# Nanobody substitutions against the tight junction protein ZO-1

The surface of ZO-1 covered by the nanobody comprised a helix bearing acidic and hydrophobic side chains, with neighbouring loops and strand residues. All structures and changes in binding reported here were computed, not measured.

Target sequence: GSHMRPSMKLVKFRKGDSVGLRLAGGNDVGIFVAGVLEDSPAAKEGLEEGDQILRVNNVDFTNIIREEAVLFLLDLPKGEEVTILAQKKKAAGGGLWFSDWL

Starting nanobody: QVQLQESGGGLVQAGGSLRLSCAASGSISSMNLMGWYRQAPGKQREFVAISGIRRYKPAGSVKGRFTISRDNAKNTVYLQMNSLEPEDTAVYYCNVLNRSGKYWGQGTQVTVSA

Predicted structure:
């Protein structure tokens, strides 16, 4: 698998009042990072705009709908450890869908 | 692991109503998204509705006709289905999504006759 390929990142942080992320993409194209709040734990651990989110904790984000992805991140309890497996993409295409800041 | 028990399916005439229930038990976390999907014969499973603690999202195709609600003390989610149409005929699956993964019920048949 691509689990440990050079383009992949494993990012771990604790959720504050928010995860500090904005999402893009959708049900047929995958879930991507559209923004990372400056100086957030996610940013400090290396999550970047354009990364594809492959997994959050034990949830497969390559096989999740956008409604689930948004509510999952919003409803994670404050203090919960968040582990994100992400993949840097060479060319980030523009998605038609964007979330609010989560 | 999370176990899901669905109930409330059956046969109903077009224009009628049904209420589905799904109770979750087992290794319940402090955060559980609970929802419903359906699969009609010859079609792929499709999203119907999902509920978090404070927010919910219905699919566009059922907006205004179906209402999702939950009783967090009982770890139970409900789907109130009004103004049913034959096109709503499907197996309806309960779903739980939490930090440990995604869990599915066995499904309950809903059949809407003309």
């Amino acid at each position: 698998g691509s689990h440990m390929r050079p383009s992949m990142k494993l990012v771990k942080f604790r959720k504050g009042d928010s995860v500090g992320l904005r999402l893009a993409g959708g049900n047929d194209v995958g879930i991507f990072v559209a923004g990372v709040l400056e100086d957030s734990p996610a940013a400090k651990e290396g999550l970047e705009e354009g990364d594809q989110i492959l997994r959050v904790n034990n949830v497969d984000f390559t096989n999740i709908i956008r409604e689930e992805a948004v509510l999952f991140l919003l409803d994670l309890p404050k203090g919960e450890e968040v582990t994100i497996l992400a993949q840097k993409k060479k060319a980030a295409g523009g998605g038609l869908w964007f979330s609010d800041w989560l | 692991q999370v176990q899901l028990q669905e109930s409330g399916g059956g046969l109903v005439q077009a224009g009628g109503s049904l209420r589905l229930s799904c109770a979750a038990s087992g290794s319940i976390s402090s955060m559980n998204l609970m929802g419903w999907y359906r699969q009609a014969p010859g079609k792929q499973r499709e999203f119907v509705a999902i509920s978090g603690i404070r927010r919910y999202k219905p699919a566009g195709s059922v907006k205004g006709r179906f209402t999702i609600s939950r009783d967090n003390a009982k770890n139970t989610v409900y789907l109130q289905m009004n103004s049913l149409e034959p096109e709503d005929t499907a197996v309806y699956y309960c779903n739980v999504l939490n930090r440990s993964g995604k869990y599915w019920g066995q499904g309950t048949q809903v059949t809407v006759s003309a």

Numbering is sequential along each chain, not by an antibody scheme. All substitutions were in the binder, each step starting from the current lead, initially the sequence above.

## Step 1

Leu33 to Trp, Asn95 to Asp and Leu97 to Asn were combined. Leu33 had packed against target Leu71, Phe72 and Asp75, and Leu97 against Val59, Glu68 and Phe72; Asn95 had grazed Glu68. Predicted binding was severely impaired. No reliable pose emerged, perhaps because bulk and polarity disrupted the hydrophobic centre.

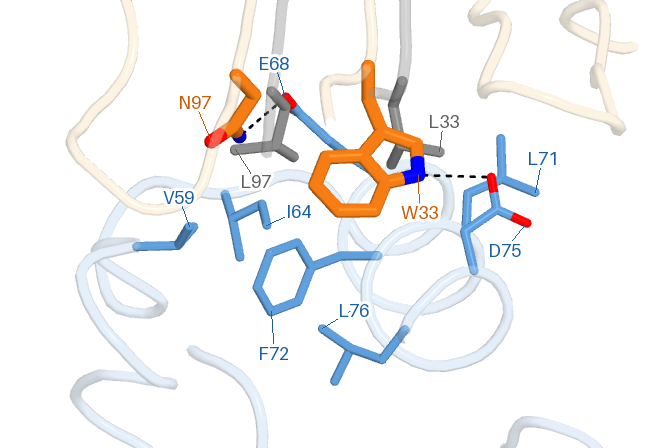
Leu33 to Trp and Leu97 to Asn (old side chains gray, new orange) near target Glu68, Leu71 and Phe72 (blue). The close-ups each come from a single predicted structure, whose polar contacts are dashed; the text counts only contacts that most of the models share.

## Step 2

Gly52 to Arg, Lys57 to Ser and Lys102 to Leu came next. Gly52 had skirted target Leu71 and Asp75, Lys57 had rested on Glu67, and Lys102 had formed a salt bridge with Glu68. Modelled affinity was far below the current lead's. The complex could not be placed confidently; leucine's inability to pair with Glu68 may have contributed.

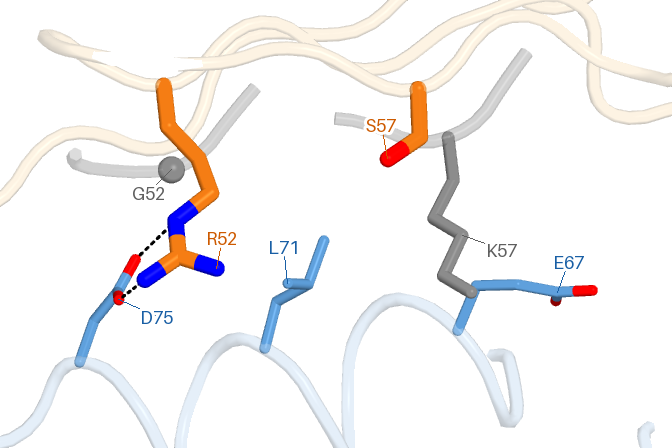
Gly52 to Arg and Lys57 to Ser near target Glu67, Leu71 and Asp75.

## Step 3

Met31 to Asn, Ile53 to Gly and Lys102 to Arg were introduced. Met31 had covered target Phe72, Asp75, Leu76 and Pro77, Ile53's backbone had hydrogen-bonded to Asp75, and Lys102 had paired with Glu68. The variant showed approximate parity in predicted affinity and was not retained. Arg102 kept the salt bridge while Asn31 and Gly53 disengaged, suggesting that their former contacts were dispensable.

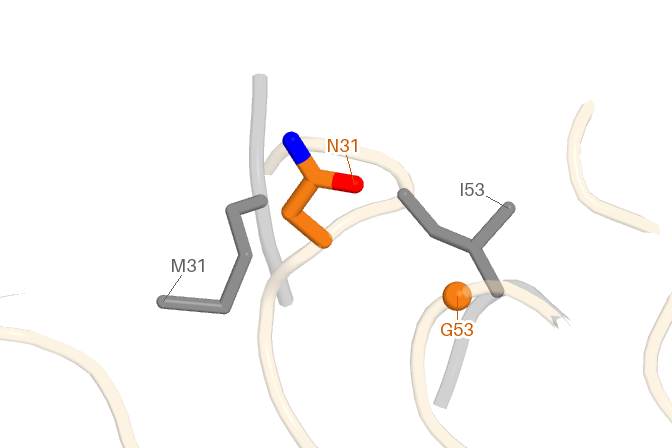
Met31 to Asn and Ile53 to Gly, with no target residue close enough to draw.

## Step 4

Ser30 to Gly and Lys102 to Ala replaced a marginal contact with target Pro77 and the Glu68 partner, respectively. Swapping these in gave a much weaker predicted binder. Neither new residue held a contact, and the missing salt bridge was the likelier cause.

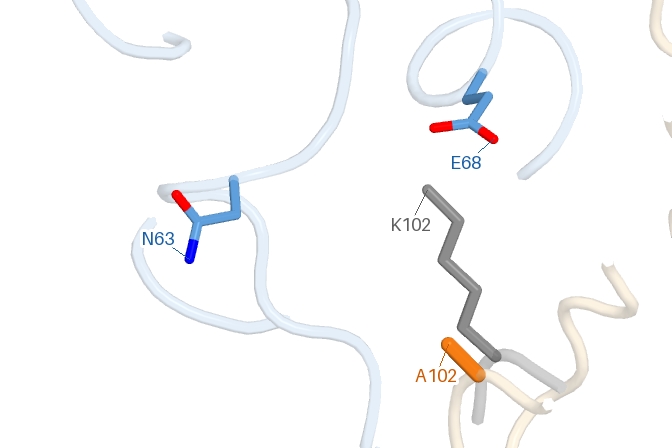
Lys102 to Ala near target Asn63 and Glu68.

## Step 5

Asn95 to Glu and Gly101 to Lys altered residues at the fringes of target Glu68 and of Asn58 and Val59, respectively. Computed binding was greatly impaired. No dependable pose was found; as with Asp95 earlier, an acid near Glu68 may have been repelled.

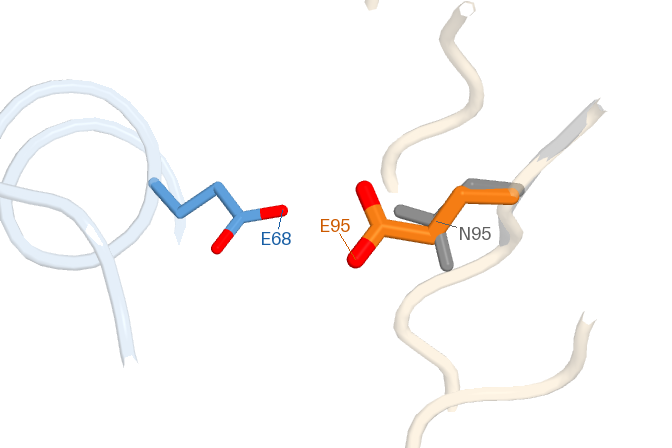
Asn95 to Glu near target Glu68.

## Step 6

Leu33 to Lys, Arg99 to Met and Gly101 to Leu followed. Leu33 had lain on the target helix and Gly101 near Asn58; Arg99 had made a backbone hydrogen bond with Asn58 and a salt bridge with Glu80. Predicted affinity was far lower. The pose was uncertain, plausibly because a charge entered the hydrophobic centre while the Glu80 pairing was removed.

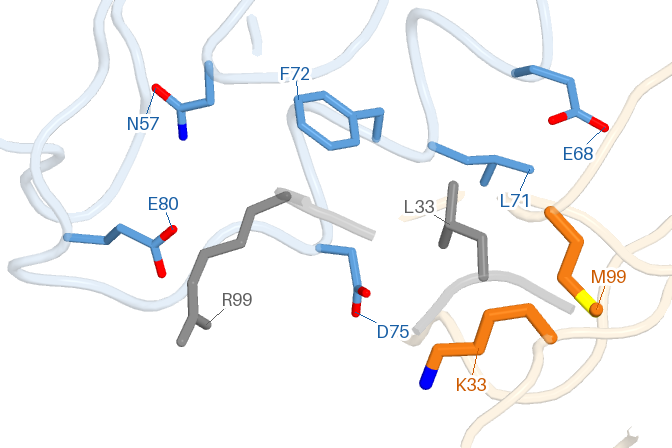
Leu33 to Lys and Arg99 to Met near target Leu71, Phe72 and Glu80.

## Step 7

Leu33 to Tyr was paired with Ser100 to Ala. Leu33 had spanned target Leu71, Phe72 and Asp75, while Ser100 had brushed Asn58. The model showed a large loss in affinity. Tyr33 packed only on Leu71, Ala100 disengaged, and binder Phe47, Ile53 and Arg55 lost helix contacts, suggesting that the ring fitted poorly.

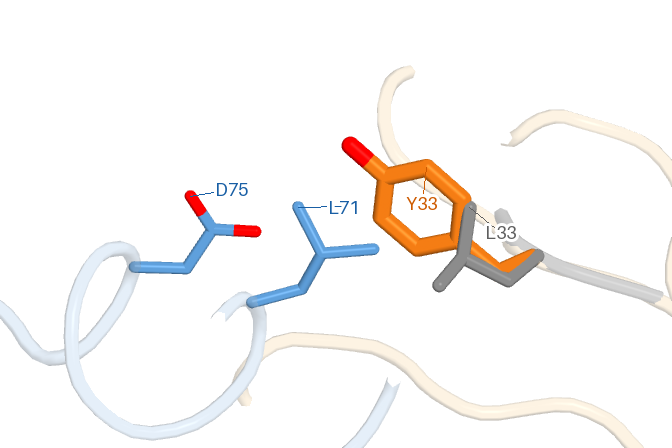
Leu33 to Tyr near target Leu71 and Asp75.

## Step 8

Met31 to Ile, Lys57 to Ser and Leu97 to Ile were combined. Met31 had covered the target from Phe72 to Pro77, Lys57 had met Glu67, and Leu97 had touched Val59, Glu68 and Phe72. The result was a stronger predicted binder, which became the current lead. In a shifted pose, Ile97 packed on target Ile64 and Glu68, while Ile31 and Ser57 made little contact. Binder Asn32 reached Phe72 and Arg54 reached Asp75 and Pro77, although Arg99 lost its salt bridge. The gain may have reflected this reseating.

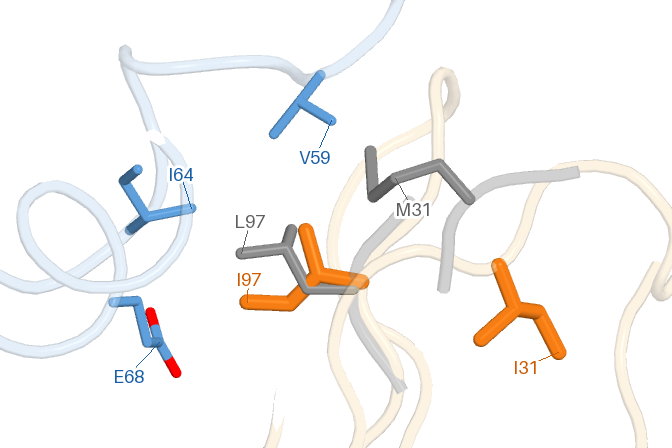
Leu97 to Ile and Met31 to Ile with target Val59, Ile64 and Glu68.

## Step 9

Tyr56 to Asn accompanied Lys102 to Arg. Tyr56 had grazed target Leu71; Lys102 had packed on Ile64 and paired with Glu68. Predicted binding improved, and both substitutions were carried forward. The pose shifted again, with Asn56 free of the target. Arg102 kept the salt bridge and hydrogen-bonded to the target Asn63 backbone. Its branched guanidinium group may have helped by serving both partners, although arginine had brought no net gain in step 3.

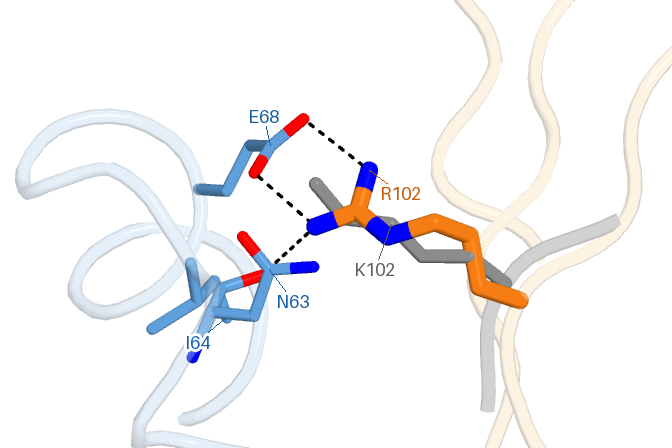
Lys102 to Arg near target Asn63, Ile64 and Glu68.

## Step 10

Leu33 to Thr and Arg102 to Val changed the residues contacting target Leu71, Phe72 and Asp75, and Asn63 and Glu68, respectively. Modelled affinity was far below the current lead's. No credible pose remained, consistent with reduced hydrophobic packing and a missing salt bridge.

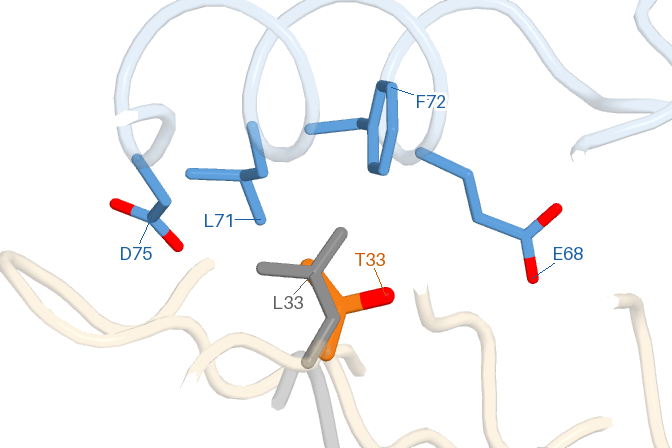
Leu33 to Thr near target Glu68, Leu71, Phe72 and Asp75.

## Step 11

Leu33 to Val was combined with Arg99 to Tyr. Leu33 had packed on target Leu71, Phe72 and Asp75, and Arg99 had bonded to Asn58 and, once more, Glu80. The variant showed a predicted loss in affinity. Val33 kept Leu71 and Phe72 but not Asp75, and Tyr99 only grazed Asn58; either deficit could have been responsible.

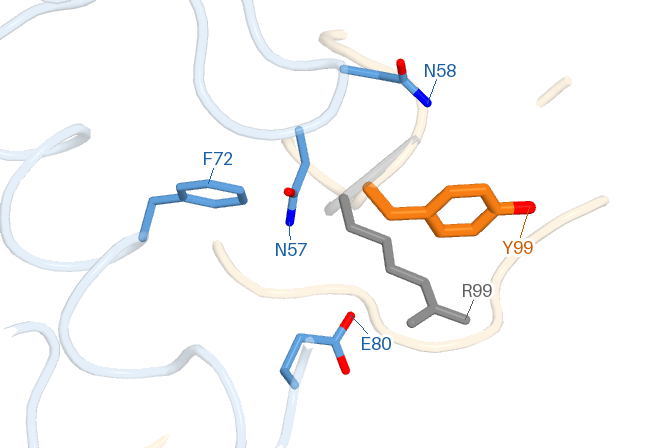
Arg99 to Tyr near target Asn57, Asn58, Phe72 and Glu80.

## Step 12

Leu33 to Val was repeated with Arg99 to Glu, altering the same contacts with the target helix, Asn58 and Glu80. These substitutions gave a weaker predicted binder. Glu99 preserved backbone bonding to Asn58 but could not pair with Glu80. The shared Val33 might also explain why steps 11 and 12 fared alike.

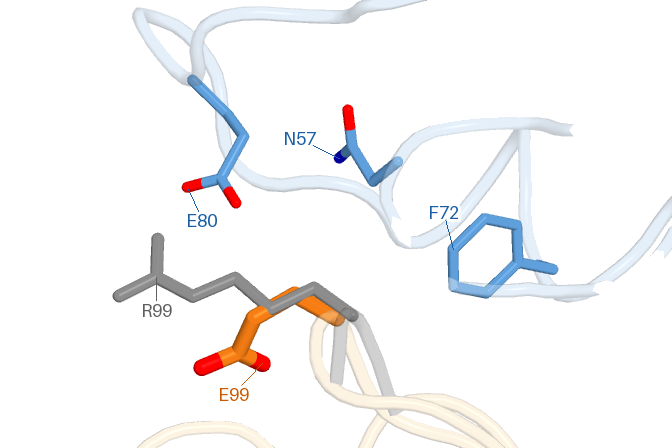
Arg99 to Glu near target Asn57, Phe72 and Glu80.

## Step 13

Ser57 to Ile and Asn98 to Gln were introduced. Ser57 had rested on target Glu67, and Asn98 had skirted Val59 and Phe72. Computed binding improved, making this the current lead. Ile57 packed on both Glu67 and Leu71, plausibly extending the hydrophobic contact, while Gln98 stayed peripheral. Binder Arg99 and Ser100 gained hydrogen bonds to the target Glu81 backbone and Asn58, respectively.

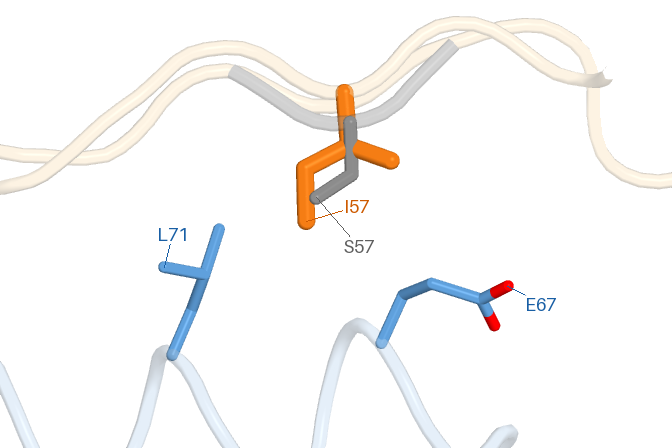
Ser57 to Ile near target Glu67 and Leu71.

## Step 14

Ile57 to Leu, Arg99 to Gly and Gly101 to Ser followed. Ile57 had covered target Glu67 and Leu71, Arg99 had bonded to Asn57, Asn58, Glu80 and Glu81, and Gly101 had bordered Asn58 and Val59. Predicted affinity was lower. Leu57 kept its packing and Ser101 made no steady contact, but Gly99 lost the polar network, the likelier cause.

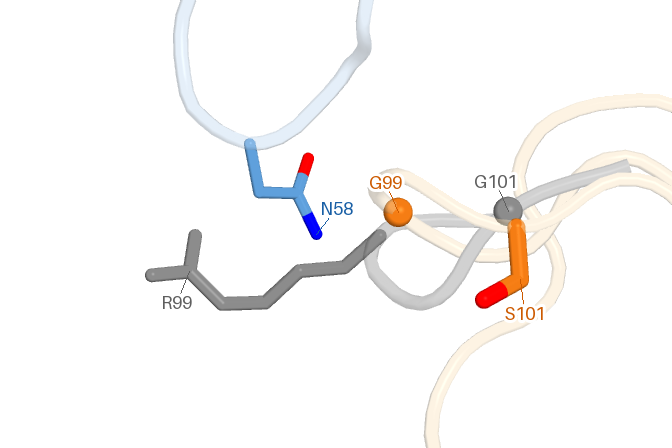
Arg99 to Gly and Gly101 to Ser near target Asn58.

## Step 15

Asn95 to Ser and Arg99 to Ser replaced a light contact with target Glu68 and the network around Asn57 and Glu80. Modelled affinity was roughly on a par with the current lead, which was kept. Ser95 disengaged, but Ser99 hydrogen-bonded to target Asn57, Asn58 and Glu80, suggesting that hydrogen bonds could stand in for the salt bridge.

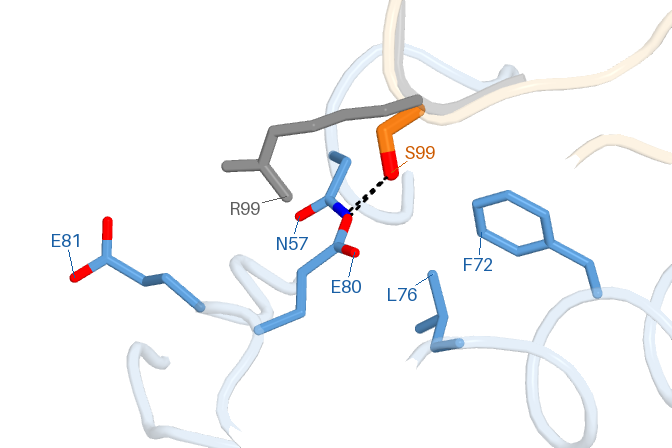
Arg99 to Ser near target Asn57, Glu80 and Glu81.

## Step 16

Ile57 to Asn was paired with Ile97 to Val. Ile57 had packed on target Glu67 and Leu71, and Ile97 on Val59, Glu68 and Phe72. The variant ended up a much weaker predicted binder. The pose shifted and both replacements made only glancing contact, probably offering too little hydrophobic surface.

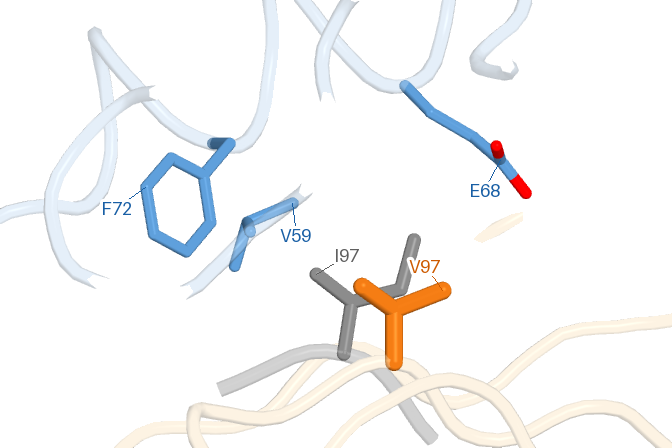
Ile97 to Val near target Val59, Glu68 and Phe72.

## Step 17

Ile31 to Asn, Ile97 to Leu and Arg99 to Gly were combined. Ile31 had come to rest on target Asp75 and Pro77, Ile97 had touched Val59, Glu68 and Phe72, and Arg99 had held its polar network. Predicted binding was severely impaired. Asn31 kept Pro77 and Leu97 kept the same partners. Gly99 retained only the Asn58 backbone bond and binder Ser100 lost its own, so weakened CDR3 anchoring probably contributed.

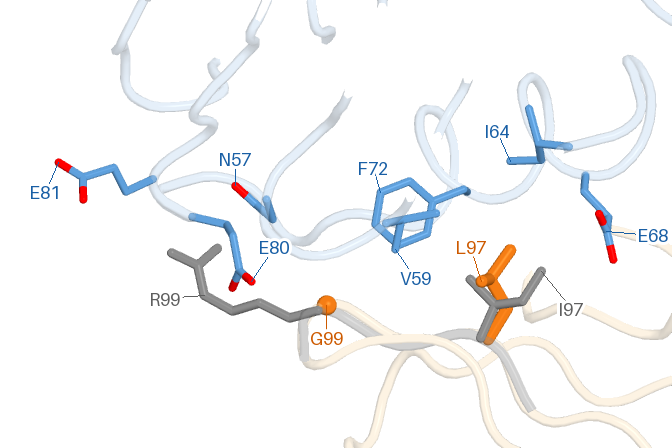
Arg99 to Gly and Ile97 to Leu near target Asn57, Val59, Phe72 and Glu80.

## Step 18

Arg99 to Lys, Ser100 to Pro and Arg102 to Lys altered CDR3 residues bonded to the target's Asn57 and Glu80 region, Asn58, and Asn63 and Glu68, respectively. Computed affinity was far lower. Lys99 and Pro100 hardly engaged, and Lys102 kept only the salt bridge. Conserving charge was apparently insufficient, and proline, lacking a backbone NH, may also have distorted the loop.

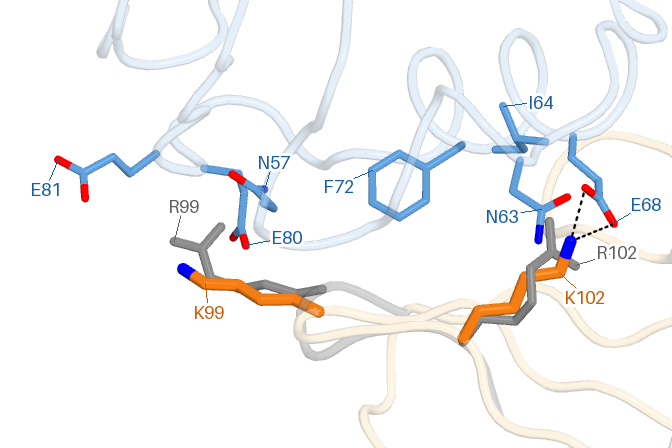
Arg99 to Lys and Arg102 to Lys near target Asn57, Asn63, Glu68 and Glu80.

## Step 19

Ile31 to Asn and Arg99 to Gly again replaced the packing on target Asp75 and Pro77 and the network around Asn57 and Glu80. The variant showed a predicted loss in affinity. Both new residues made only marginal contact. The loss was smaller than in step 17, which differed only by Leu97, implying that isoleucine suited that position better, although the contacts did not explain why.

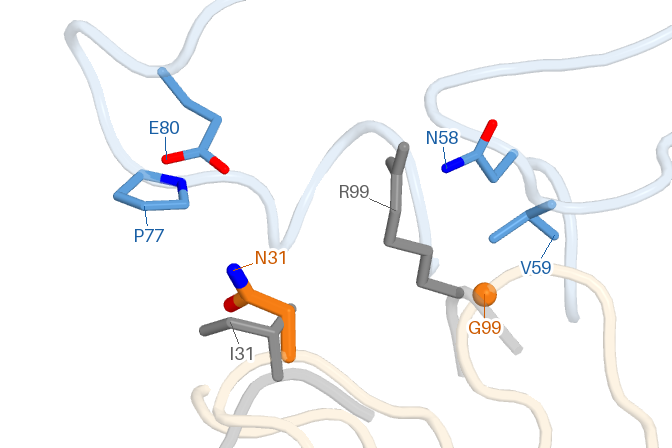
Arg99 to Gly and Ile31 to Asn near target Asn58, Val59, Pro77 and Glu80.

## Final design and target preferences

The step 13 design was the best overall, with a confidently modelled interface and far stronger predicted binding than the start. It carried Ile31, Asn56, Ile57, Ile97, Gln98 and Arg102.

Final nanobody: QVQLQESGGGLVQAGGSLRLSCAASGSISSINLMGWYRQAPGKQREFVAISGIRRNIPAGSVKGRFTISRDNAKNTVYLQMNSLEPEDTAVYYCNVIQRSGRYWGQGTQVTVSA

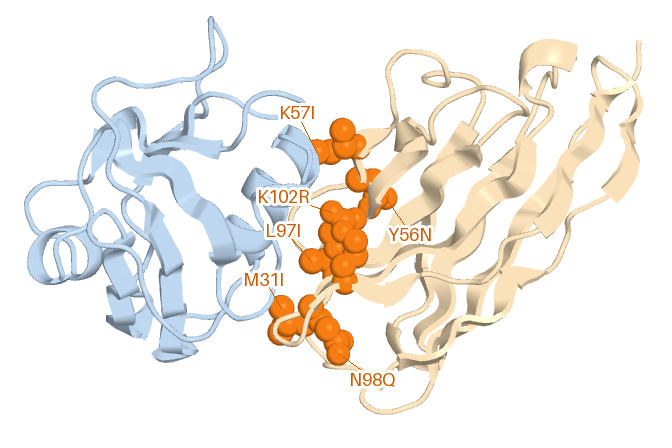
The final complex, with the target pale blue, the binder pale orange and side chains differing from the start as orange spheres.

The predictions favored medium-sized aliphatic side chains over target Val59, Leu71 and Phe72 and the flanks of Glu67 and Glu68: leucine at binder position 33 and isoleucine at 57 and 97. Around this centre, they favored a positive charge at 102, preferably arginine, facing target Glu68, and arginine or possibly serine at 99, bonding to target Asn57, Asn58 and Glu80. Binder Tyr37, hydrogen-bonded to Glu68, and CDR2 backbone bonds to Asp75 also supported the final interface.

Variants were disfavored when they carried an aromatic, polar or smaller residue at binder position 33, an acid at 95, glycine at 99, proline at 100, anything but glycine at 101, or an uncharged residue at 102. Because substitutions were always made together, these individual preferences remain inferences.